Side-chain replacements in a minibinder against a Mycobacterium monooxygenase

The target, an antibiotic biosynthesis monooxygenase from Mycobacterium: MTVTVTLELRFKPEEVAAGRELMGRTLEVTRAFEGNVRTYTLVDADDEAHWLIYEIWESVEADDAYRAFRAGEGKVTQLPPLLAAPPVKTRYVDSDI

The 63-residue starting binder: SSSSLSEEERERIAREYMRRSARRAIEVARRQGDLRMAEALERFLRRGGEYALKAANSSSSFI

Computed backbone of the complex, before any changes:
């Protein structure tokens, strides 16, 4: 069963270009993880500093493996200094409707 | 999702994902020239055989 994970990012306005470069490299690694069905990078149409990373994982176990990496050795330590607020992560399961 | 699986089974499955994923991701990091990330993935792969999984979506890193 697929799960969907959203990661809301709010960059400092002066750091948007650096954020784009960092996230490009970061998400290429994400997309290489087994079980990543697709990862979209969405930008708020009214605020170029406000992003939503939209990830589809084939199972909760695939997402768990990826998150374990990012919580430990794969931590993207360059990202927090670029942000105006803490990221917000939410995991969803499909509804039956 | 797979609510009927035991924690042990979930951990075994996650470990399998981790092993396969790390090899592919290492190739990506090396192609990017990101040796730090490649080394991080290699360490993660070695440690994954011992301890691979935090509880589902609990206090995991936002990144």
């Amino acid at each position: 069963m697929t799960v969907t994970v959203t990661l809301e990012l709010r960059f400092k306005p002066e750091e948007v270009a650096a954020g784009r470069e960092l996230m490009g490299r970061t998400l290429e690694v994400t997309r290489a993880f087994e079980g990543n069905v697709r990862t979209y990078t969405l930008v708020d149409a009214d605020d170029e500093a406000h992003w939503l990373i939209y990830e589809i994982w084939e199972s909760v176990e695939a997402d768990d493996a990826y998150r374990a990496f990012r919580a430990g050795e794969g931590k993207v330590t360059q990202l927090p200094p670029l942000l105006a607020a803490p990221p917000v992560k939410t995991r969803y399961v499909d509804s039956d409707i | 999702s797979s609510s009927s699986l035991s924690e042990e089974e979930r951990e075994r499955i996650a470990r399998e994902y981790m092993r396969r994923s790390a090899r592919r991701a290492i190739e990506v990091a090396r192609r990017q020239g990101d040796l730090r990330m490649a080394e991080a993935l290699e360490r993660f792969l070695r440690r994954g055989g011992e301890y691979a999984l935090k509880a589902a979506n609990s206090s995991s890193s936002f990144i």

The site on the target combines nonpolar residues (Val29, Phe33, Ala65, Ala68, Phe69) with acidic ones (Glu28, Glu34, Glu58, Glu61, Asp64, Glu73). The binder meets it with two helices, followed by a C-terminal loop. Nothing here is measured in a lab: both the structures and the effects on binding are computed.

Each round modifies the parent sequence, meaning the best design so far. Target residues are labelled as such, and all others belong to the binder.

Round 1. On this prediction, Gln32→Tyr with Phe62→Lys would make binding no different. Tyr32 rests against target Glu28 but gives up the glutamine's hydrogen bonds to that residue and to the backbone of target Arg25, while Lys62 loses the contact with target Lys89. New polar links, including a salt bridge from Asp34 to target Arg25, may compensate. Neither replacement is kept.

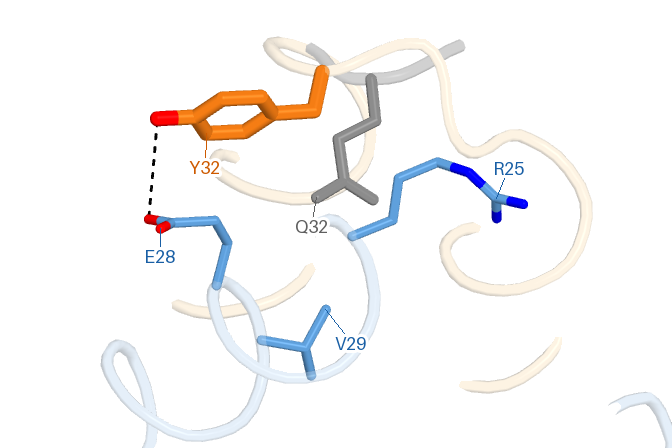
Gln32→Tyr beside target Arg25, Glu28 and Val29, with the old side chain gray, the new one orange and the target residues blue. Dashes in these pictures mark polar contacts in a single prediction; the text counts only contacts that most of the models share.

Round 2. It seems that Phe62→Tyr, placed in the parent sequence, is inconsequential for predicted binding. The phenylalanine lies against target Lys89, whereas the tyrosine finds no stable partner, which suggests that this loop contact is worth little. The parent stays.

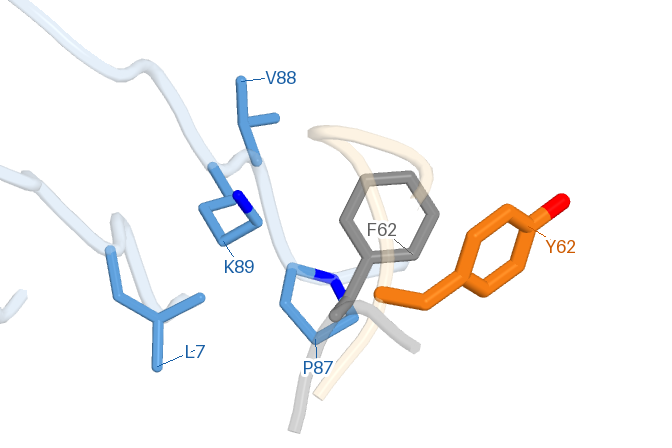
Phe62→Tyr with target Leu7, Pro87, Val88 and Lys89.

Round 3. With Ala56→Trp and Phe62→Lys, the modelled binder grips the target about the same. Ala56 only grazes target Asp64, while the large indole reaches target Arg67 and Ala68. However, Leu53 leaves target Asp64 and position 62 disengages, so gains and losses may cancel. Both are dropped.

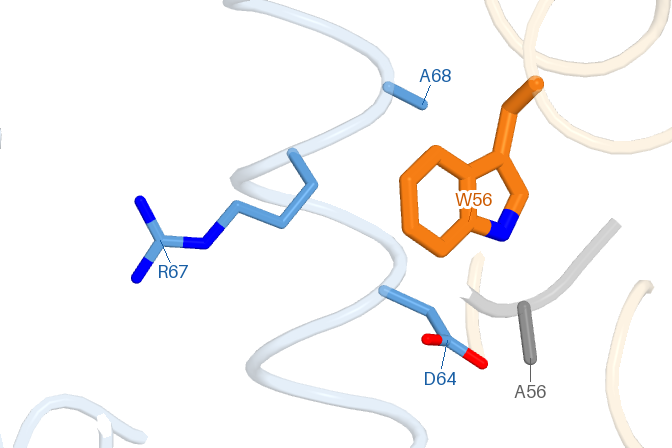
Ala56→Trp near target Asp64, Arg67 and Ala68, with the old binder overlaid on the new pose.

Round 4. Once Phe44→Gly is introduced, the binder is predicted to be neither tighter nor weaker. Removing this helix 2 ring ends its packing on target Ala68 and Phe69. Ala55 picks up the former and Met18 the latter, which may explain why so drastic a cut is tolerated. Phe44 stays.

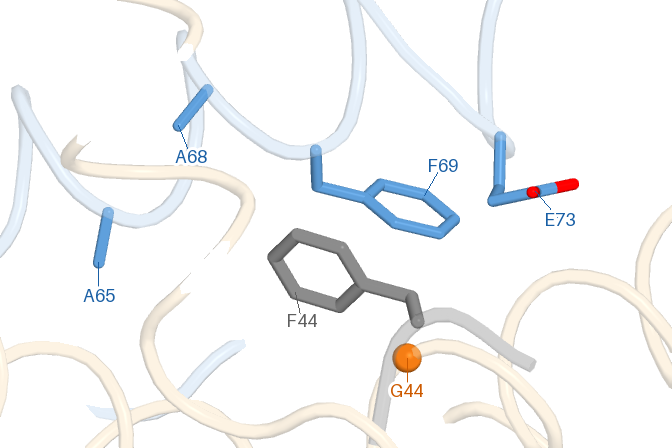
Phe44→Gly with target Ala65, Ala68, Phe69 and Glu73.

Round 5. For Phe44→Met with Phe62→Tyr, computed binding is much higher. Position 44 keeps target Phe69 and trades target Ala68 for Phe33, while position 62 moves from target Lys89 to Pro87. Tyr62 alone is neutral in round 2, so the gain probably comes from Met44, though the two could cooperate. A flexible methionine may fit against both aromatic rings in a way that a rigid phenylalanine cannot. Both replacements enter the parent sequence.

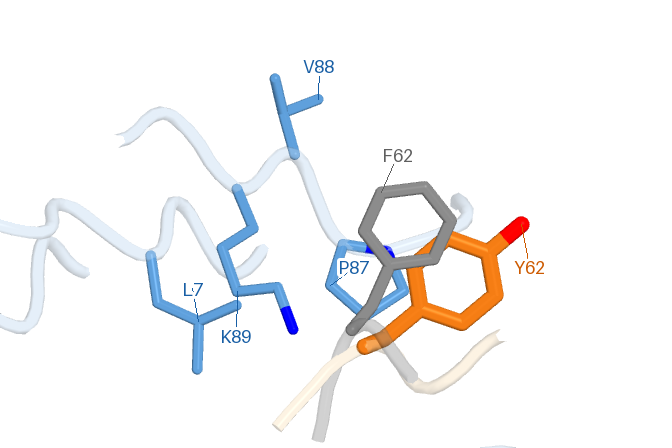
Phe62→Tyr alongside target Leu7, Pro87, Val88 and Lys89.

Round 6. By this prediction, Ala56→Leu would leave binding essentially unchanged. Alanine already touches target Ala68 in this parent, and leucine adds target Asp64. A nonpolar side chain presumably gains little from brushing that acid, and it is not kept.

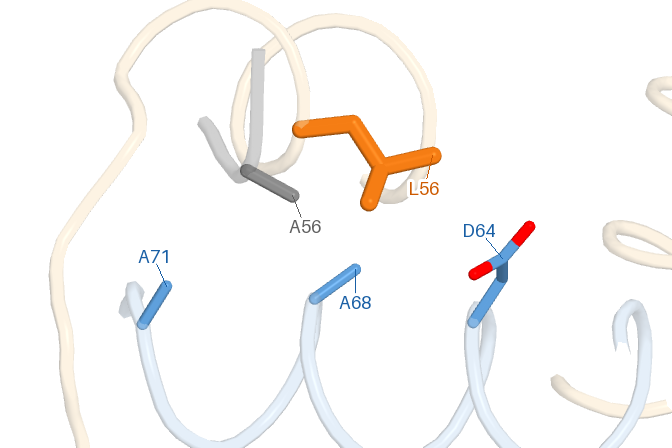
Ala56→Leu with target Asp64, Ala68 and Ala71.

Round 7. Val28→Leu and Arg43→His together appear highly unfavorable to modelled binding. In the parent, Val28 sits against target Glu28 and Val29, and Arg43 forms a salt bridge with target Glu73. The variant cannot be placed reliably, so its contacts are unknown. Leucine may crowd the site, or the shorter, mostly neutral histidine may lose the charge pairing, but neither can be blamed separately. The pair is rejected.

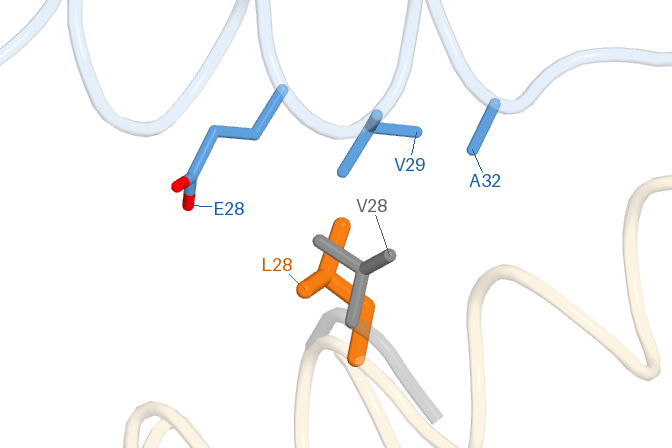
Val28→Leu with target Glu28, Val29 and Ala32.

Round 8. With Ala14→Ile, the binder is expected to grip the target far better. The alanine in helix 1 hardly reaches target Glu61 and Ala65, whereas isoleucine packs against both and against target Asp64, which also gains a salt bridge from Arg10. The larger side chain likely fills an underpacked spot, and the gain comes despite lost contacts at Ser61 and Ile63 in the loop. Ile14 is carried forward.

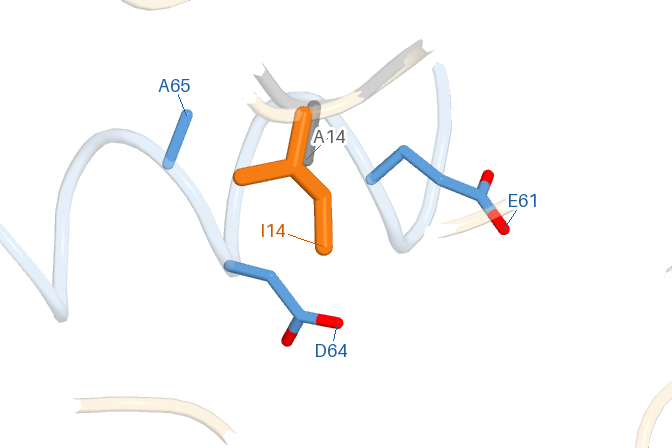
Ala14→Ile with target Glu61, Asp64 and Ala65.

Round 9. Once Leu41→Glu is introduced, the design becomes a much weaker binder in the model. Leucine contacts target Phe33 and Phe69, but glutamate keeps only the latter. Ala25 and Met44 also lose target Phe33, and Met37 loses target Phe69. Putting a charge into this nonpolar cluster probably disrupts it as a whole. Leu41 stays.

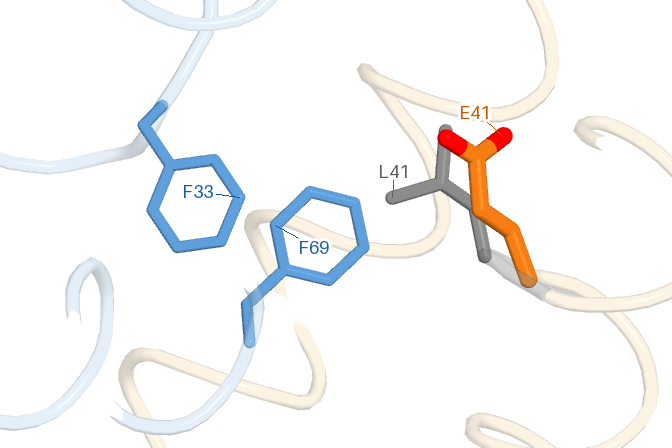
Leu41→Glu with target Phe33 and Phe69.

Round 10. For Ala40→Asp, predicted binding is lower. Alanine rests on target Glu73, so aspartate brings one negative charge close to another. Repulsion is the likely cost, and the surrounding packing shifts too, with Met37 leaving target Phe69 and Gly74. The replacement is discarded.

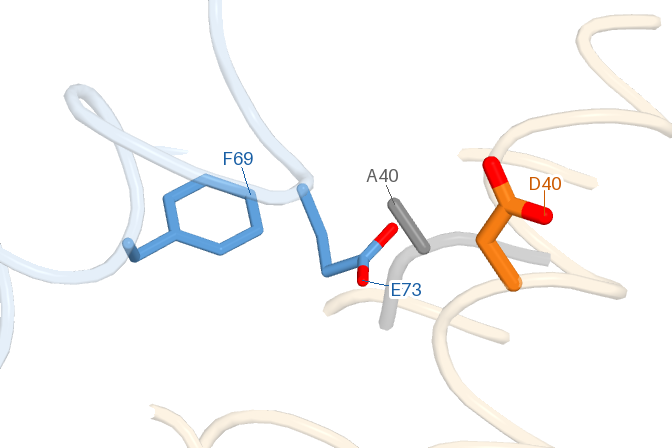
Ala40→Asp with target Phe69 and Glu73.

Round 11. As computed, Met18→Leu with Met37→Leu would make no real difference to binding. Leu18 holds target Ala65 as the methionine does, and Leu37 keeps target Phe69 but not Gly74. Leu41 and Met44 both lose target Phe33, and the contacts do not explain why that is tolerated here. The parent is unchanged.

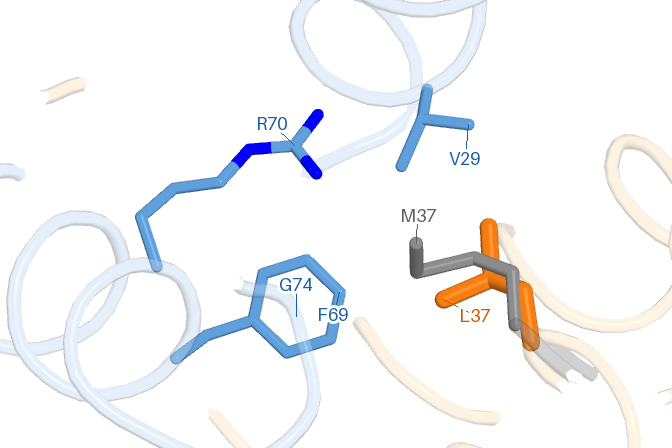
Met37→Leu with target Val29, Phe69, Arg70 and Gly74.

Round 12. Ala56→Leu, now placed in the parent carrying Ile14, seems inconsequential for predicted binding. Neither side chain makes a lasting target contact in this background, so the added bulk apparently has nothing to work on. Ala56 remains.

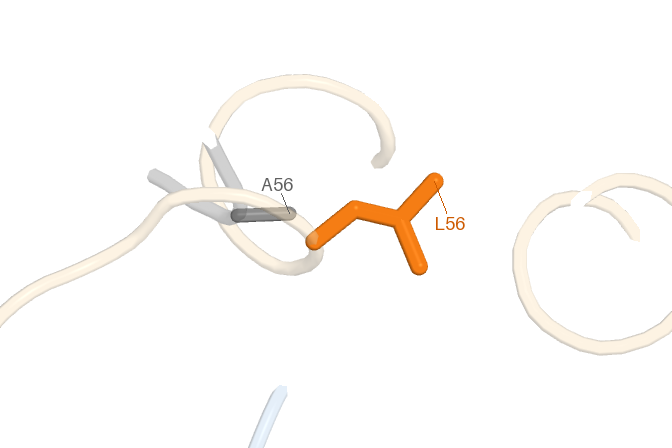
Ala56→Leu, with no target residue near enough to draw.

Round 13. With Ala40→Ile and Tyr62→Phe, the modelled grip is about the same. Ile40 lies on target Glu73 as alanine does, suggesting that the trouble with aspartate is its charge more than its size. Tyr62 only skims target Lys89, while Phe62 settles on target Pro80 and Pro87. Losses at Met37, Leu41 and Arg43 may offset that, and neither replacement is adopted.

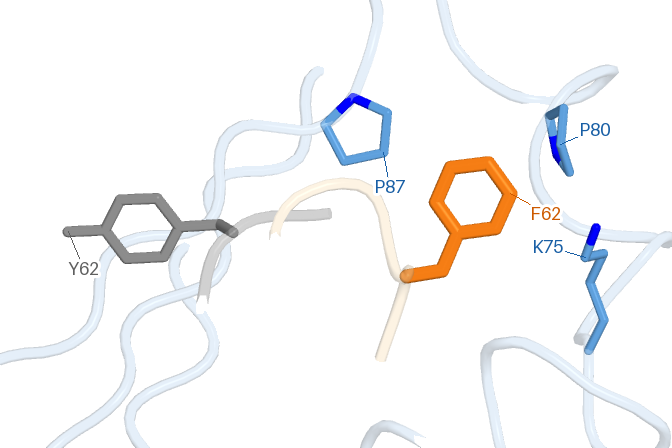
Tyr62→Phe near target Lys75, Pro80 and Pro87, with the old binder overlaid on the new pose.

Round 14. Once Met37→Leu is introduced alone, the binder is computed to be neither tighter nor weaker. Leucine again keeps target Phe69 and gives up target Gly74, so covering the aromatic ring may be all this position needs to do. Met37 stays.

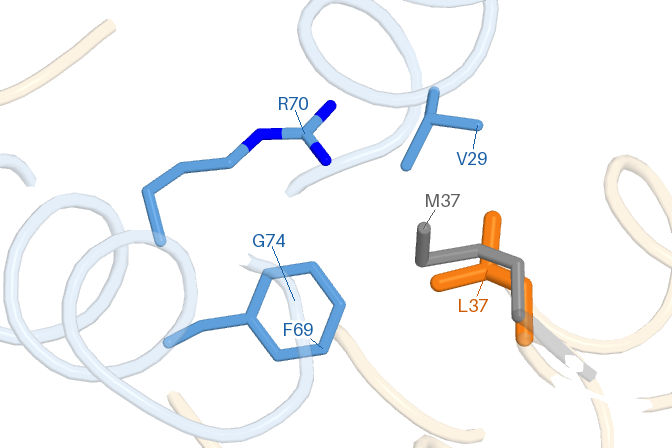
Met37→Leu beside target Val29, Phe69, Arg70 and Gly74.

Round 15. For Ile14→Leu, expected binding is steady. Both isomers cover target Glu61, Asp64 and Ala65. Taken with round 8, this suggests that nonpolar volume matters here more than where the side chain branches. The parent keeps Ile14.

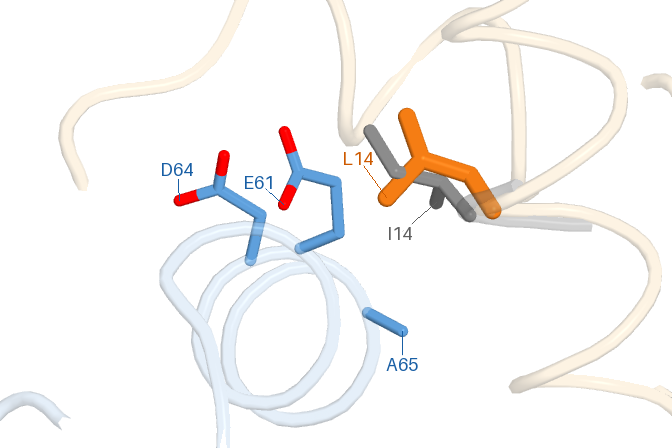
Ile14→Leu with target Glu61, Asp64 and Ala65.

Round 16. On this prediction, Ala25→Trp with Leu41→Trp would make binding far weaker. Both original residues touch target Phe33, and neither tryptophan does: Trp25 meets target Val29 and Phe69, and Trp41 meets target Phe69 and Glu73. Met37 and Ala40 lose their contacts as well. Two indoles probably overfill the space, although their separate effects are unknown. Both are rejected.

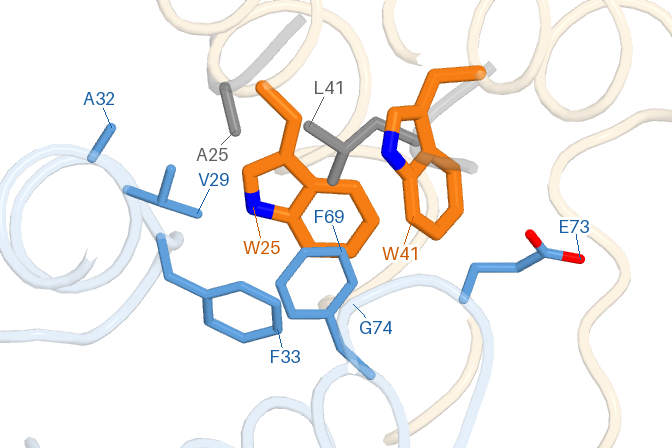
Leu41→Trp and Ala25→Trp with target Val29, Phe33, Phe69 and Glu73.

Round 17. It seems that Ser21→Val with Tyr51→Phe is strongly unfavorable to computed binding. Each replacement removes a hydroxyl and its hydrogen bond, Ser21's to the backbone of target Glu34 and Tyr51's to target Glu73. The new side chains still touch those residues, so packing apparently cannot stand in for at least one of the bonds, though valine's branching may also suit the helix poorly. Neither is kept.

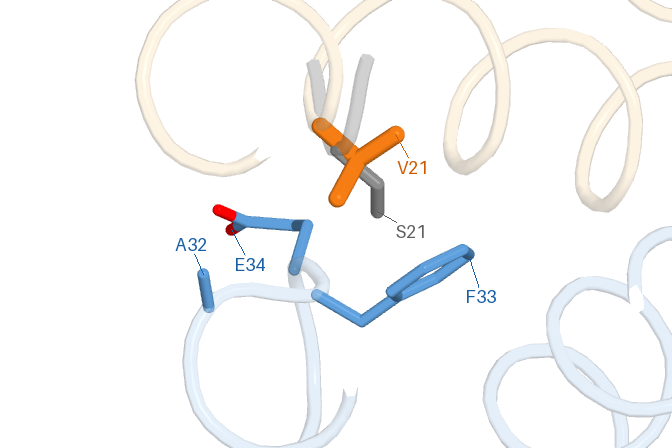
Ser21→Val with target Ala32, Phe33 and Glu34.

Round 18. With Ala25→Val, the binder is predicted to hold the target about as well as before. Valine keeps target Phe33 and adds target Val29, but Leu41 loses its own contact with that ring. Modest extra bulk may simply redistribute the packing, and Ala25 stays.

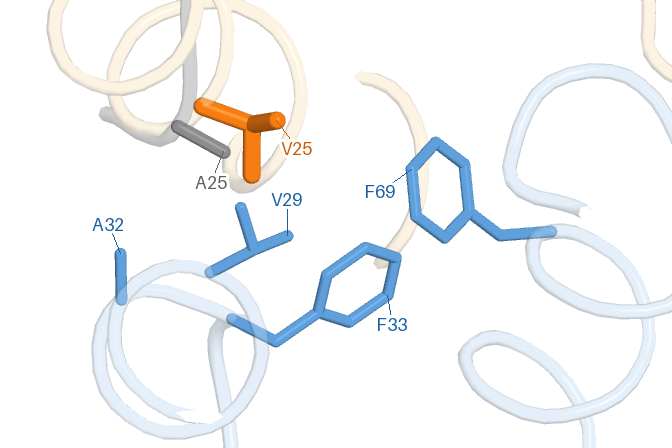
Ala25→Val with target Val29, Ala32, Phe33 and Phe69.

Round 19. Once Val28→His is introduced, the design becomes a far weaker binder by prediction. Histidine leaves valine's seat on target Glu28 and Val29 for target Ala32, and Ala25 loses target Phe33. The larger, more polar ring probably fits poorly against this target helix. That would be consistent with round 7, without proving Leu28 responsible there. Val28 is retained.

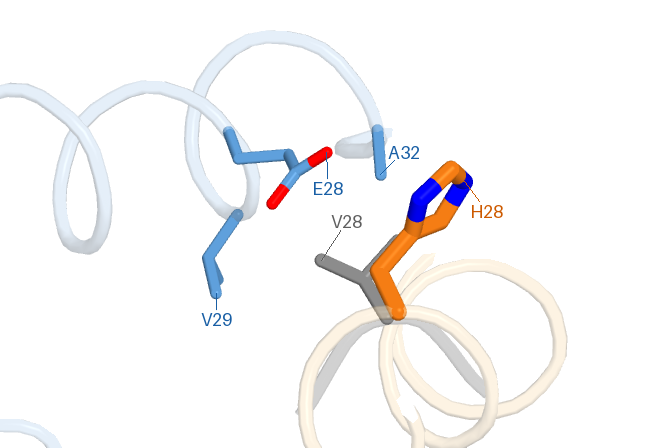
Val28→His with target Glu28, Val29 and Ala32.

The best design overall carries Ala14→Ile, Phe44→Met and Phe62→Tyr. It has a confidently modelled interface and is predicted to bind far better than the starting binder.

Its sequence: SSSSLSEEERERIIREYMRRSARRAIEVARRQGDLRMAEALERMLRRGGEYALKAANSSSSYI

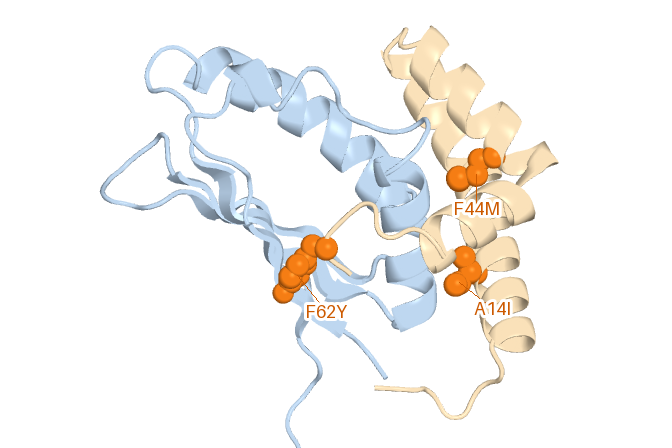
The whole final complex, with the target pale blue, the binder pale orange and the side chains that differ from the start as orange spheres.

For this target, the predictions favor well-fitted nonpolar side chains over target Phe33 and Phe69: methionine at binder position 44, leucine at 41, methionine or leucine at 37, and alanine or valine at 25. Along helix 1 they also favor isoleucine or leucine at 14 and a compact valine at 28.

Around that core, they favor polar partners for the target's acidic residues. Ser21 and Tyr51 are best kept, although they are only tested together. The final model also pairs Arg10 with target Glu61 and Asp64, Arg31 with target Glu28, and Arg43 with target Glu73, while Tyr17 hydrogen bonds to target Glu58 and Ser59. No round isolates these contributions. Positions 56 and 62 appear to offer little on their own.

The predictions argue against acids at 40 or 41, tryptophans at both 25 and 41, histidine at 28, and Leu28 combined with His43.